# Designing a minibinder for a methylated-DNA-[protein]-cysteine S-methyltransferase DNA binding domain-containing protein

Target sequence, from Gammaproteobacteria: MDIEKETLIYTVIAGIPAGKVASYGQVATLAGFPQNSRLVGRLLKIMPSDSVIPWHRVVNSQGKIAFPVGSNKYQEQRQKLLFEGVLFKNDKVNMRECRWQ

Starting binder, 70 residues: SAEEKLDKKMEATKKFFEELLNREGLSPKTKKKTKKAAKQVLRDGRKQRRKIRREERRKKRGGGKDEKNQ

The predicted pose of the binder on its target:
Amino acid sequence: MDIEKETLIYTVIAGIPAGKVASYGQVATLAGFPQNSRLVGRLLKIMPSDSVIPWHRVVNSQGKIAFPVGSNKYQEQRQKLLFEGVLFKNDKVNMRECRWQ
Amino acid sequence: SAEEKLDKKMEATKKFFEELLNREGLSPKTKKKTKKAAKQVLRDGRKQRRKIRREERRKKRGGGKDEKNQ
């Protein structure tokens, strides 16, 4: 029964601004559950794909998109981030410029 | 259309937050934070809708001439 935890994690994700990204661990920590970065990833996978909640603004701590490079999911996330002005160097987000906080 | 797709996504998002807020066991503090985040997400969606409408007007007014292959 993780209803409070799940709700807080979704709430943190909803607050990531356009043009910024957060890591899975950063989301978990801001939600109050620093040991639960894997739950953040699971919740993102089960979230409705047709929402405006900015699932695409969550990347790993090195700025990499978790989907394989060349996959359709990778390209979707990359294009959404590029549209918002997020900077990439190859397959990594420029975390110095674009990390939220 | 792009506007219709966005409106469907906004409705789905609204329902998602309604389901979260209807869950038993949420503290009043968490409900308050969640309502605030939902408002922000939907406001950002409305901003995007205005951007889509503006781009659609631009395409209708002048984009066809610019997009000809000549």
């Amino acid at each position: 029964m993780d209803i409070e935890k799940e709700t807080l994690i979704y709430t943190v994700i909803a607050g990531i601004p356009a043009g910024k990204v957060a890591s899975y661990g950063q989301v978990a920590t801001l939600a109050g559950f620093p040991q639960n970065s894997r739950l953040v990833g699971r919740l993102l996978k089960i979230m409705p794909s047709d929402s405006v909640i900015p699932w695409h603004r969550v990347v790993n701590s090195q700025g990499k998109i978790a989907f394989p490079v060349g996959s359709n999911k990778y390209q979707e996330q990359r294009q959404k981030l590029l549209f918002e002005g997020v900077l990439f160097k190859n397959d990594k987000v420029n975390m110095r410029e674009c990390r939220w906080q | 259309s792009a506007e219709e797709k966005l409106d469907k996504k906004m409705e789905a998002t609204k329902k998602f937050f309604e389901e979260l807020l209807n869950r038993e066991g949420l503290s009043p503090k968490t409900k308050k934070k969640t309502k605030k985040a939902a408002k922000q997400v939907l406001r950002d969606g409305r901003k995007q809708r205005r951007k889509i409408r503006r781009e659609e007007r631009r395409k209708k007014r002048g984009g066809g001439k610019d997009e000809k292959n000549q």

The site combines a target helix, running through I3, E4, E6, T7, L8, Y10, T11 and A14, with a loop carrying P48, D50, S51, V52 and I53. The binder's first helix meets target Y10 and this loop, while its second lies along the target helix and reaches V52. The binder's connecting loop sits against target I3, E4, E6 and T7.

Every structure here, and every gain or loss, is a computational estimate rather than a measurement. All substitutions are in the binder, and each variant is built on and compared with the best design so far.

## 1. Positions 24 and 30

Substituting E to V at position 24 and T to L at position 30 is predicted to weaken binding, and no reliable pose emerges. Binder E24 only grazes target I3, but T30 hydrogen-bonds to target E4 and packs against E4, T7 and L8. Leucine is larger and has no hydroxyl for that bond, a plausible cause.

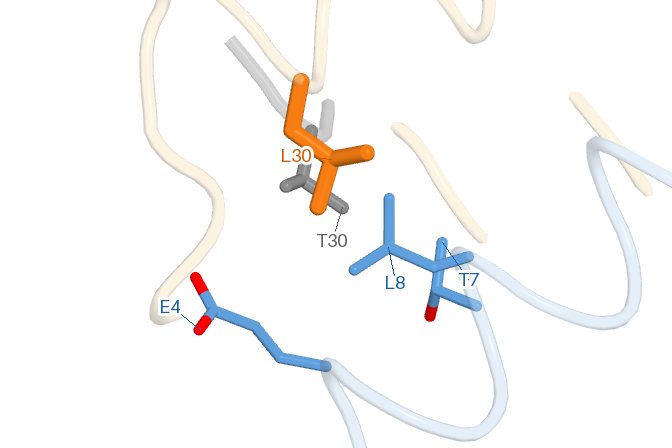
T to L at position 30 beside target E4, T7 and L8, with the old side chain gray, the new one orange and target residues blue. In every panel, a dashed line is a polar contact in that particular model; some don't hold up in repeat predictions, and the text doesn't count them.

## 2. Positions 12, 26 and 30

A to S at position 12, L to G at position 26 and T to I at position 30 give a predicted loss, with the pose uncertain. Binder A12 hardly reaches target D50. Glycine removes the side chain covering target I3 and T7, while isoleucine keeps threonine's branching but cannot hydrogen-bond to target E4. Either could be responsible.

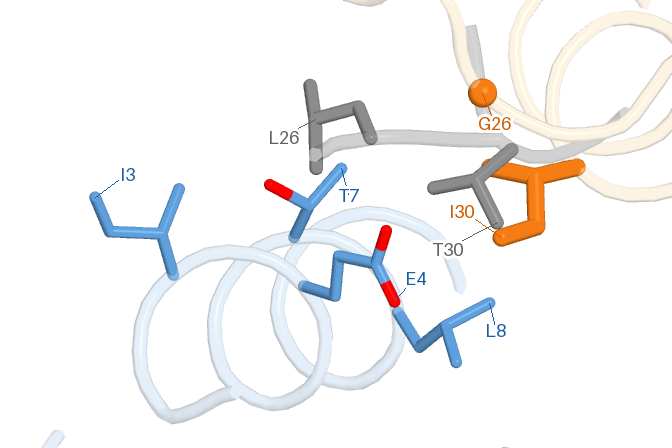
T to I at position 30 and L to G at position 26, with target I3, E4, T7 and L8.

## 3. Positions 9 and 15

K to N at position 9 with K to R at position 15 is predicted to improve binding. Binder K9 rests on target D50 and S51 but lies near the positive target K80; asparagine makes no lasting contact. Position 15 stays clear of the target. Relief of charge repulsion may contribute, though neither substitution is isolated. This becomes the best design so far.

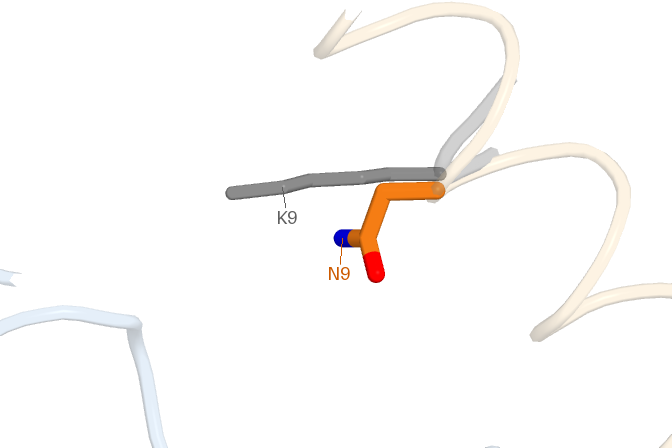
K to N at position 9, with the old binder overlaid on the new pose and no target residue near enough to draw.

## 4. Positions 12 and 20

With A to N at position 12 and L to A at position 20, the binder is predicted to bind much more weakly and cannot be placed with confidence. Binder A12 now packs against target V52, and L20 against target T7 and Y10. Alanine probably falls short of the tyrosine ring, and polar asparagine may suit the valine poorly.

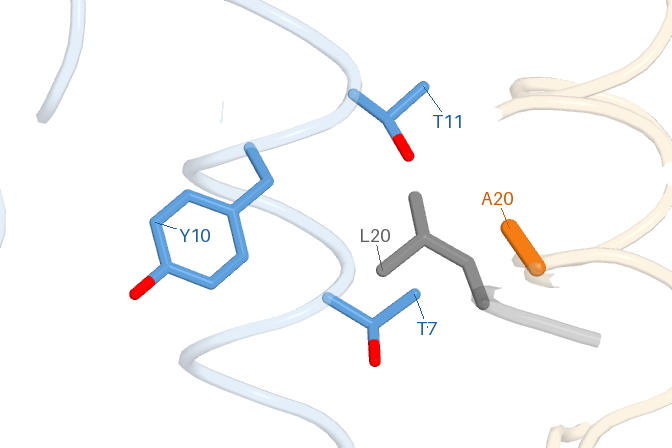
L to A at position 20, with target T7, Y10 and T11.

## 5. Positions 17 and 27

F to N at position 17 and S to G at position 27 bring a large predicted loss, leaving no dependable pose. Binder F17 covers target T11 and A14, and S27 hydrogen-bonds to target E4 through both backbone and side chain. Losing a broad hydrophobic surface and losing that hydroxyl could each be costly.

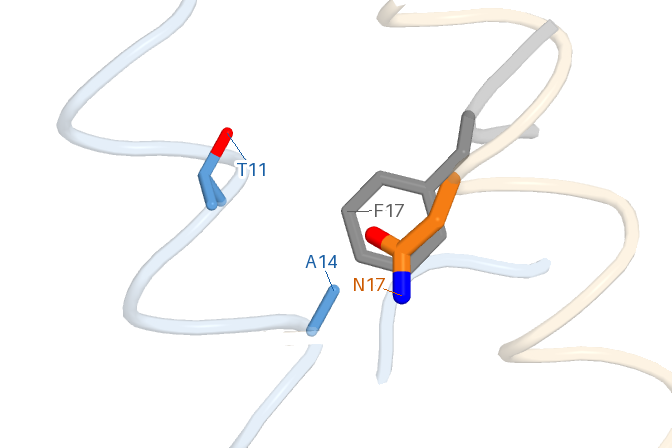
F to N at position 17, with target T11 and A14.

## 6. Positions 5 and 26

K to W at position 5 plus L to M at position 26 is predicted to impair binding severely, and the pose is unresolved. Binder K5 just brushes target F83, while L26 packs against target E4 and T7. Flexible methionine may fit less snugly than leucine, or the bulky tryptophan may interfere; the contacts cannot settle this.

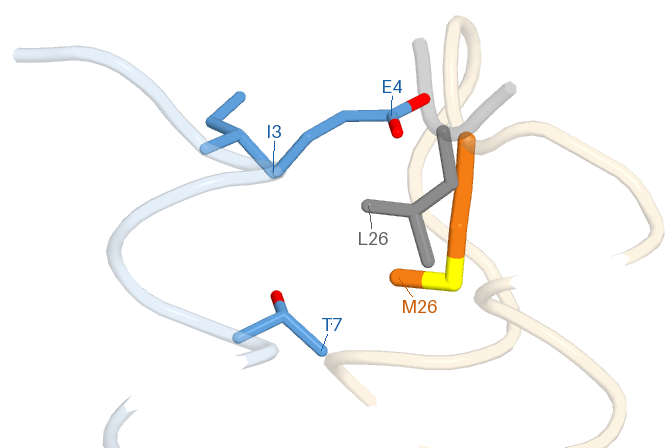
L to M at position 26, with target I3, E4 and T7.

## 7. Positions 17, 23 and 24

F to I at position 17, R to S at position 23 and E to A at position 24 are predicted to weaken binding greatly, with no trustworthy pose. Binder R23 packs against target I3, forms a salt bridge with E6 and hydrogen-bonds to T7. Serine lacks both its reach and its charge. Isoleucine also offers target T11 and A14 less surface than F17, whereas binder E24 has little contact to lose.

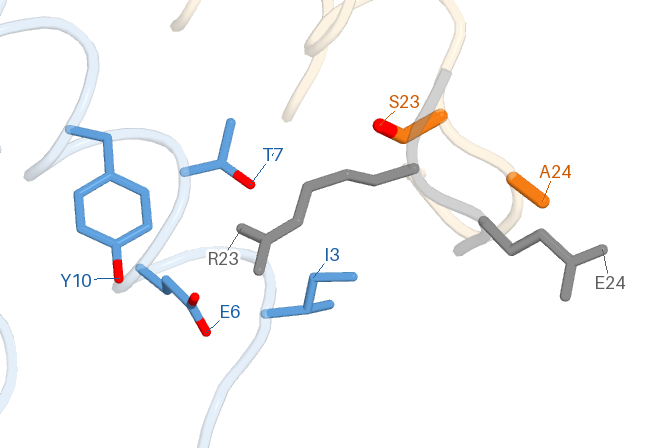
R to S at position 23 and E to A at position 24, with target I3, E6, T7 and Y10.

## 8. Positions 12, 16 and 30

A large predicted loss follows A to M at position 12, F to V at position 16 and T to Y at position 30. The pose is again uncertain. Binder F16 spans target Y10, A14, V52 and I53, probably too wide a patch for valine. Methionine and tyrosine meanwhile add bulk where small residues meet target V52 and E4, respectively.

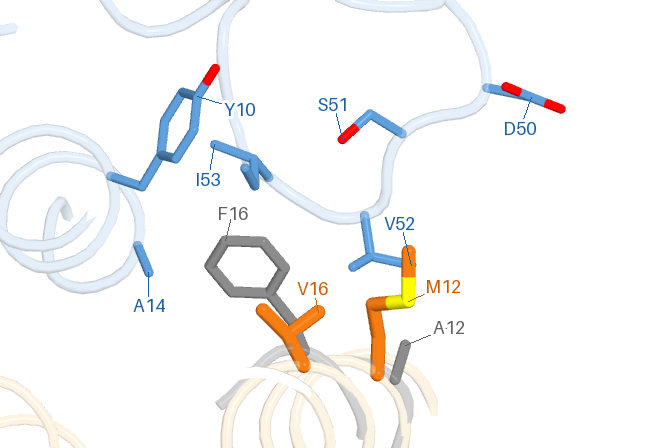
F to V at position 16 and A to M at position 12, overlaid on the earlier pose with target Y10, A14, D50, S51, V52 and I53.

## 9. Positions 9, 45 and 59

N to K at position 9, G to A at position 45 and K to E at position 59 are predicted to strengthen binding. The restored lysine returns to target D50 and S51, still near K80, so asparagine is not required for a gain. Binder A45 adds a methyl group against target V52 and may also steady its own helix; E59 makes no persistent contact.

The pose shifts. Binder T13 packs against target V52 and hydrogen-bonds to its backbone, F17 moves from target A14 to I53, and F16 leaves target A14 and V52. All three substitutions carry forward.

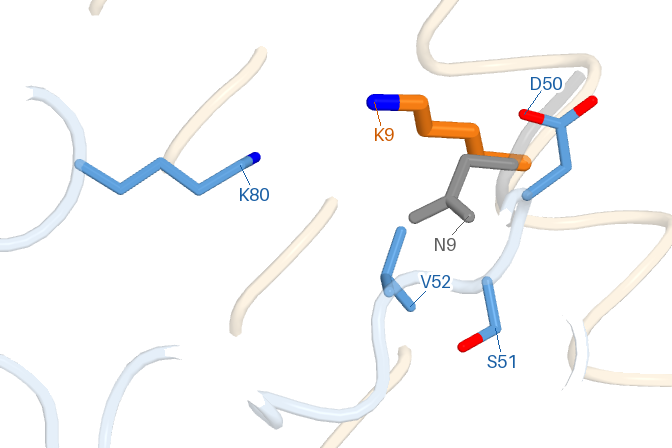
N to K at position 9, with the old binder overlaid on the new pose and target D50, S51, V52 and K80.

## 10. Positions 16, 23 and 40

Combining F to L at position 16, R to K at position 23 and Q to S at position 40 is predicted to impair binding heavily, and no clear pose results. Leucine lacks the flat ring that lies against target Y10, P48 and I53. Lysine keeps the charge facing target E6 but loses arginine's broad guanidinium group. Binder Q40 is outside the interface, so size and shape at the other two positions seem the likelier explanation.

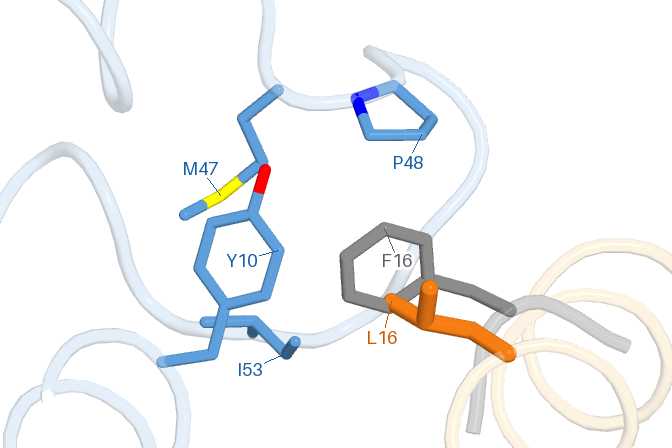
F to L at position 16, with target Y10, M47, P48 and I53.

## 11. Positions 16, 26 and 30

The variant with F to H at position 16, L to A at position 26 and T to S at position 30 is predicted to bind far more weakly, without a settled pose. Histidine brings a more polar ring to target Y10, P48 and I53. Alanine covers less of target I3 and T7, and serine keeps a hydroxyl for target E4 but drops threonine's methyl. Each could erode hydrophobic packing.

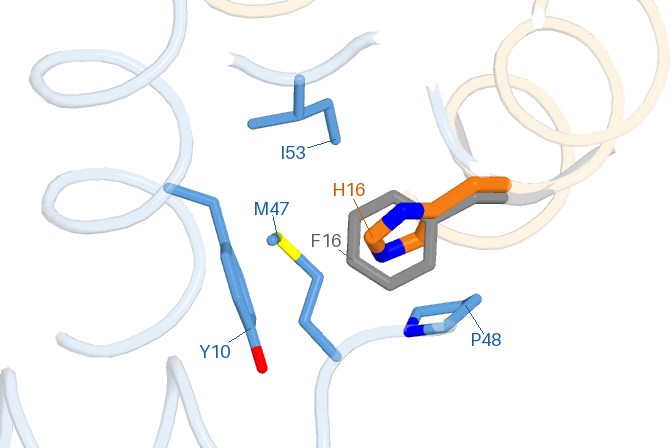
F to H at position 16, overlaid on the earlier pose with target Y10, M47, P48 and I53.

## 12. Positions 12 and 45

A to E at position 12 and A to H at position 45 produce a large predicted loss. Binder H45 loses alanine's contact with target V52, and position 12 moves from the edge of target D50 onto V52. In the shifted pose, binder K9 leaves target D50, S51 and K80. New contacts from binder F16 to target V52, and from L20 and R23 to target T7, apparently do not compensate. Histidine may be too bulky, or glutamate repelled by target D50.

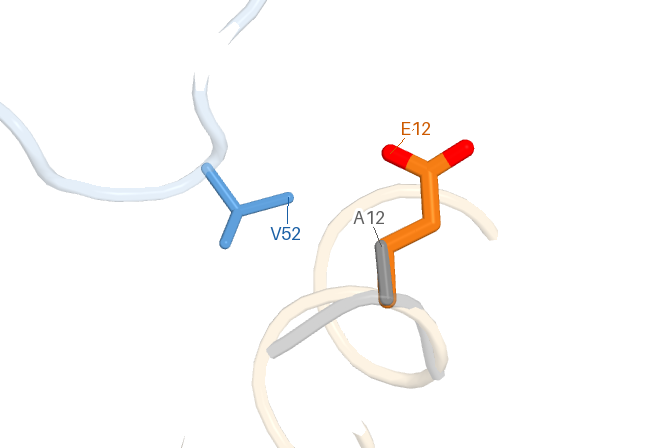
A to E at position 12, with the old binder overlaid on the new pose and target V52.

## 13. Positions 33 and 65

K to L at position 33 with K to S at position 65 is predicted to weaken binding. Position 33 only skims target L8 and T11 with either side chain, and position 65 never holds a target contact. The contacts do not explain the loss.

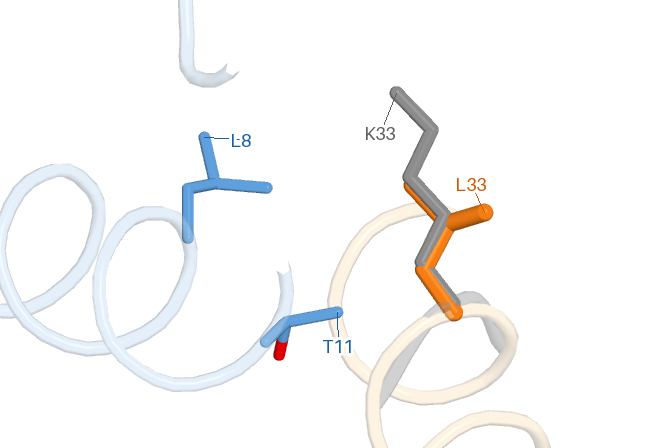
K to L at position 33, with target L8 and T11.

## 14. Positions 6, 39 and 48

L to M at position 6, K to R at position 39 and Q to K at position 48 yield a predicted gain. Methionine, like leucine, only grazes target V52, and the other two positions form no stable contacts. Binder F16 does extend its packing to target M47, suggesting an indirect effect that cannot be assigned to one substitution. This is now the best design so far.

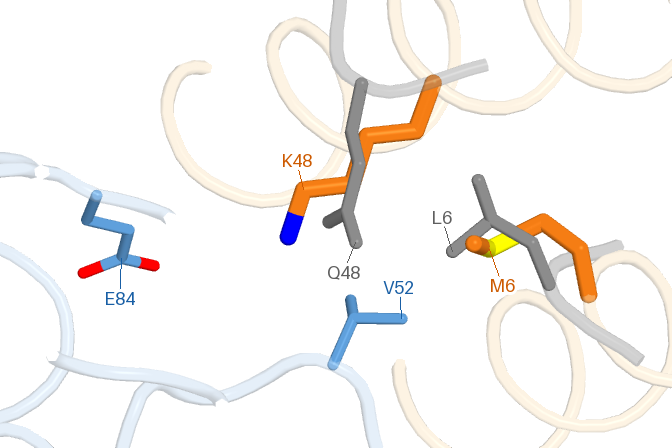
L to M at position 6 and Q to K at position 48, with target V52 and E84.

## 15. Positions 19 and 33

With E to F at position 19 and K to L at position 33, the binder is predicted to bind more tightly. Position 19 remains off the target, and position 33 remains at the fringe of target L8 and T11. Elsewhere, binder A12 settles against target D50 and R23 gains a hydrogen bond to target T7, while T13 loses target I53. Leucine 33 also appears in variant 13, with the opposite outcome, so the accompanying substitutions seem to matter. Both substitutions are kept.

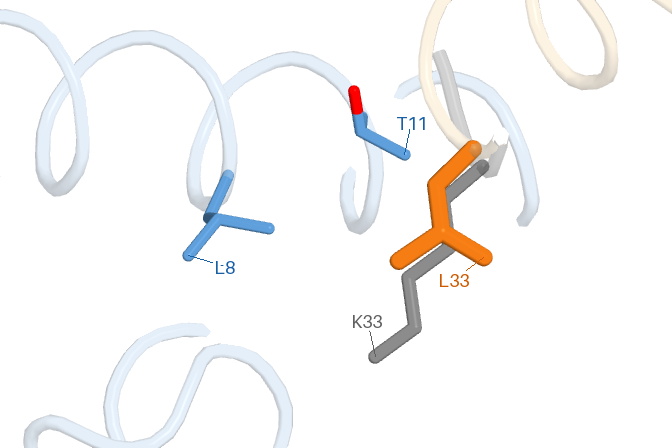
K to L at position 33, shown beside target L8 and T11.

## 16. Positions 25, 33 and 34

G to K at position 25, L to K at position 33 and T to D at position 34 are predicted to impair binding sharply, leaving the pose in doubt. Binder T34 packs against target T7 and hydrogen-bonds to T11; aspartate would put a charge into that close contact. Binder G25 hardly meets target E4, but may help its loop turn. Lysine 33 is a weaker suspect, since earlier designs accommodate it.

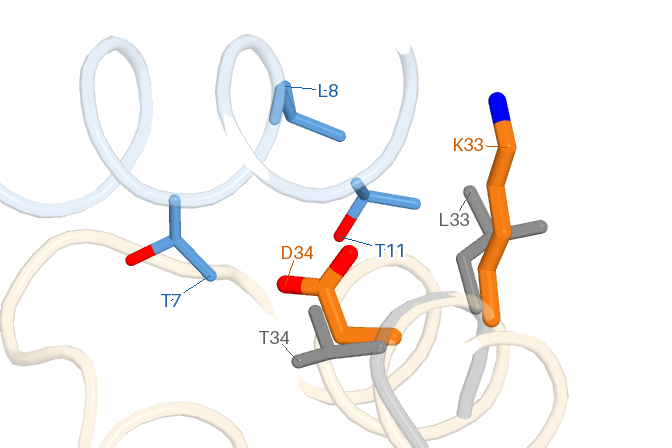
T to D at position 34 and L to K at position 33, overlaid on the earlier pose with target T7, L8 and T11.

## 17. Positions 9 and 34

K to E at position 9 with T to I at position 34 gives a large predicted loss. Binder E9 leaves target D50, perhaps repelled, and only brushes target R57. Isoleucine touches target T11 but loses the hydrogen bond and the packing on T7. As the pose shifts, binder F17 gains target A14 and L20 gains target T7, but A12 loses target D50, F16 loses target M47, and T13 loses its bond to the target V52 backbone. Either substitution could drive this.

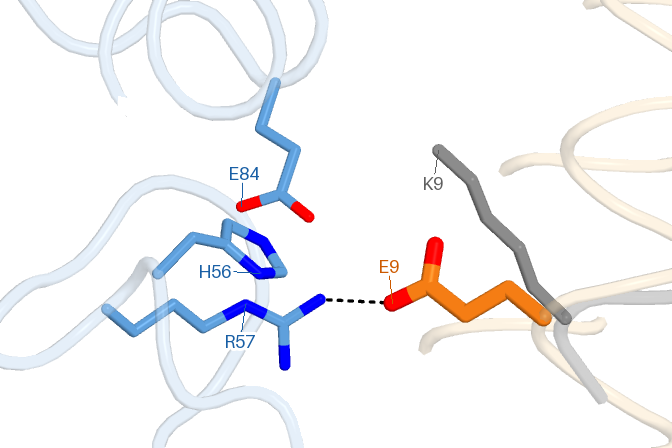
K to E at position 9, with the old binder overlaid on the new pose and target H56, R57 and E84.

## The final design

The best design overall is variant 15: SAEEKMDKKMEATKRFFEFLLNREGLSPKTKKLTKKAARQVLRDARKKRRKIRREERREKRGGGKDEKNQ

It is predicted to bind much more tightly than the start, with a confidently modelled interface. It carries M6, R15, F19, L33, R39, A45, K48 and E59, with position 9 back to lysine. Of the new residues, only A45 packs steadily against the target.

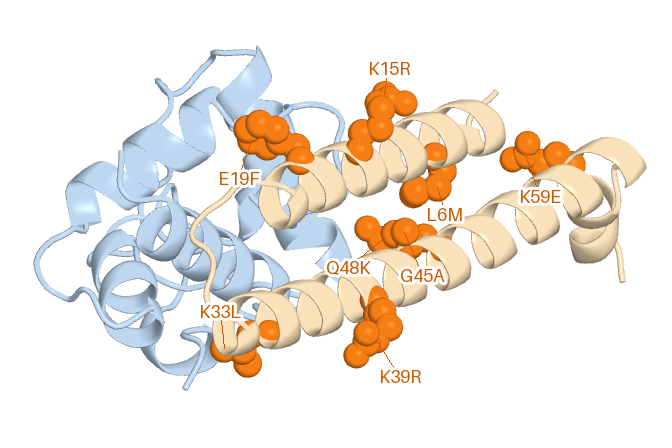
The final complex, with the target pale blue, the binder pale orange and side chains that differ from the start as orange spheres.

## What this target wants

The predictions favor a hydrophobic center with precisely placed polar groups, although every substitution was tested alongside others. Keep phenylalanine at binder position 16 for target Y10, M47, P48 and I53, phenylalanine at 17 for target I53, and leucines at 20 for target Y10 and at 26 for target I3 and T7.

Along the target helix, they favor binder R23 for target E6 and T7, S27 and T30 for target E4, and T34 for target T11. The threonines offer both a hydroxyl and compact packing. By the target loop, they favor small alanines at binder positions 12 and 45, with K9 near target D50. Binder T13, A37 and V41 also contact the target but were never varied.

Avoid shrinking the hydrophobic anchors, removing the hydroxyls, crowding the alanines or placing acidic residues near target D50. Even conservative swaps at the main contacts accompany predicted losses, while the predicted gains come from changes around the edge of the interface and beyond it.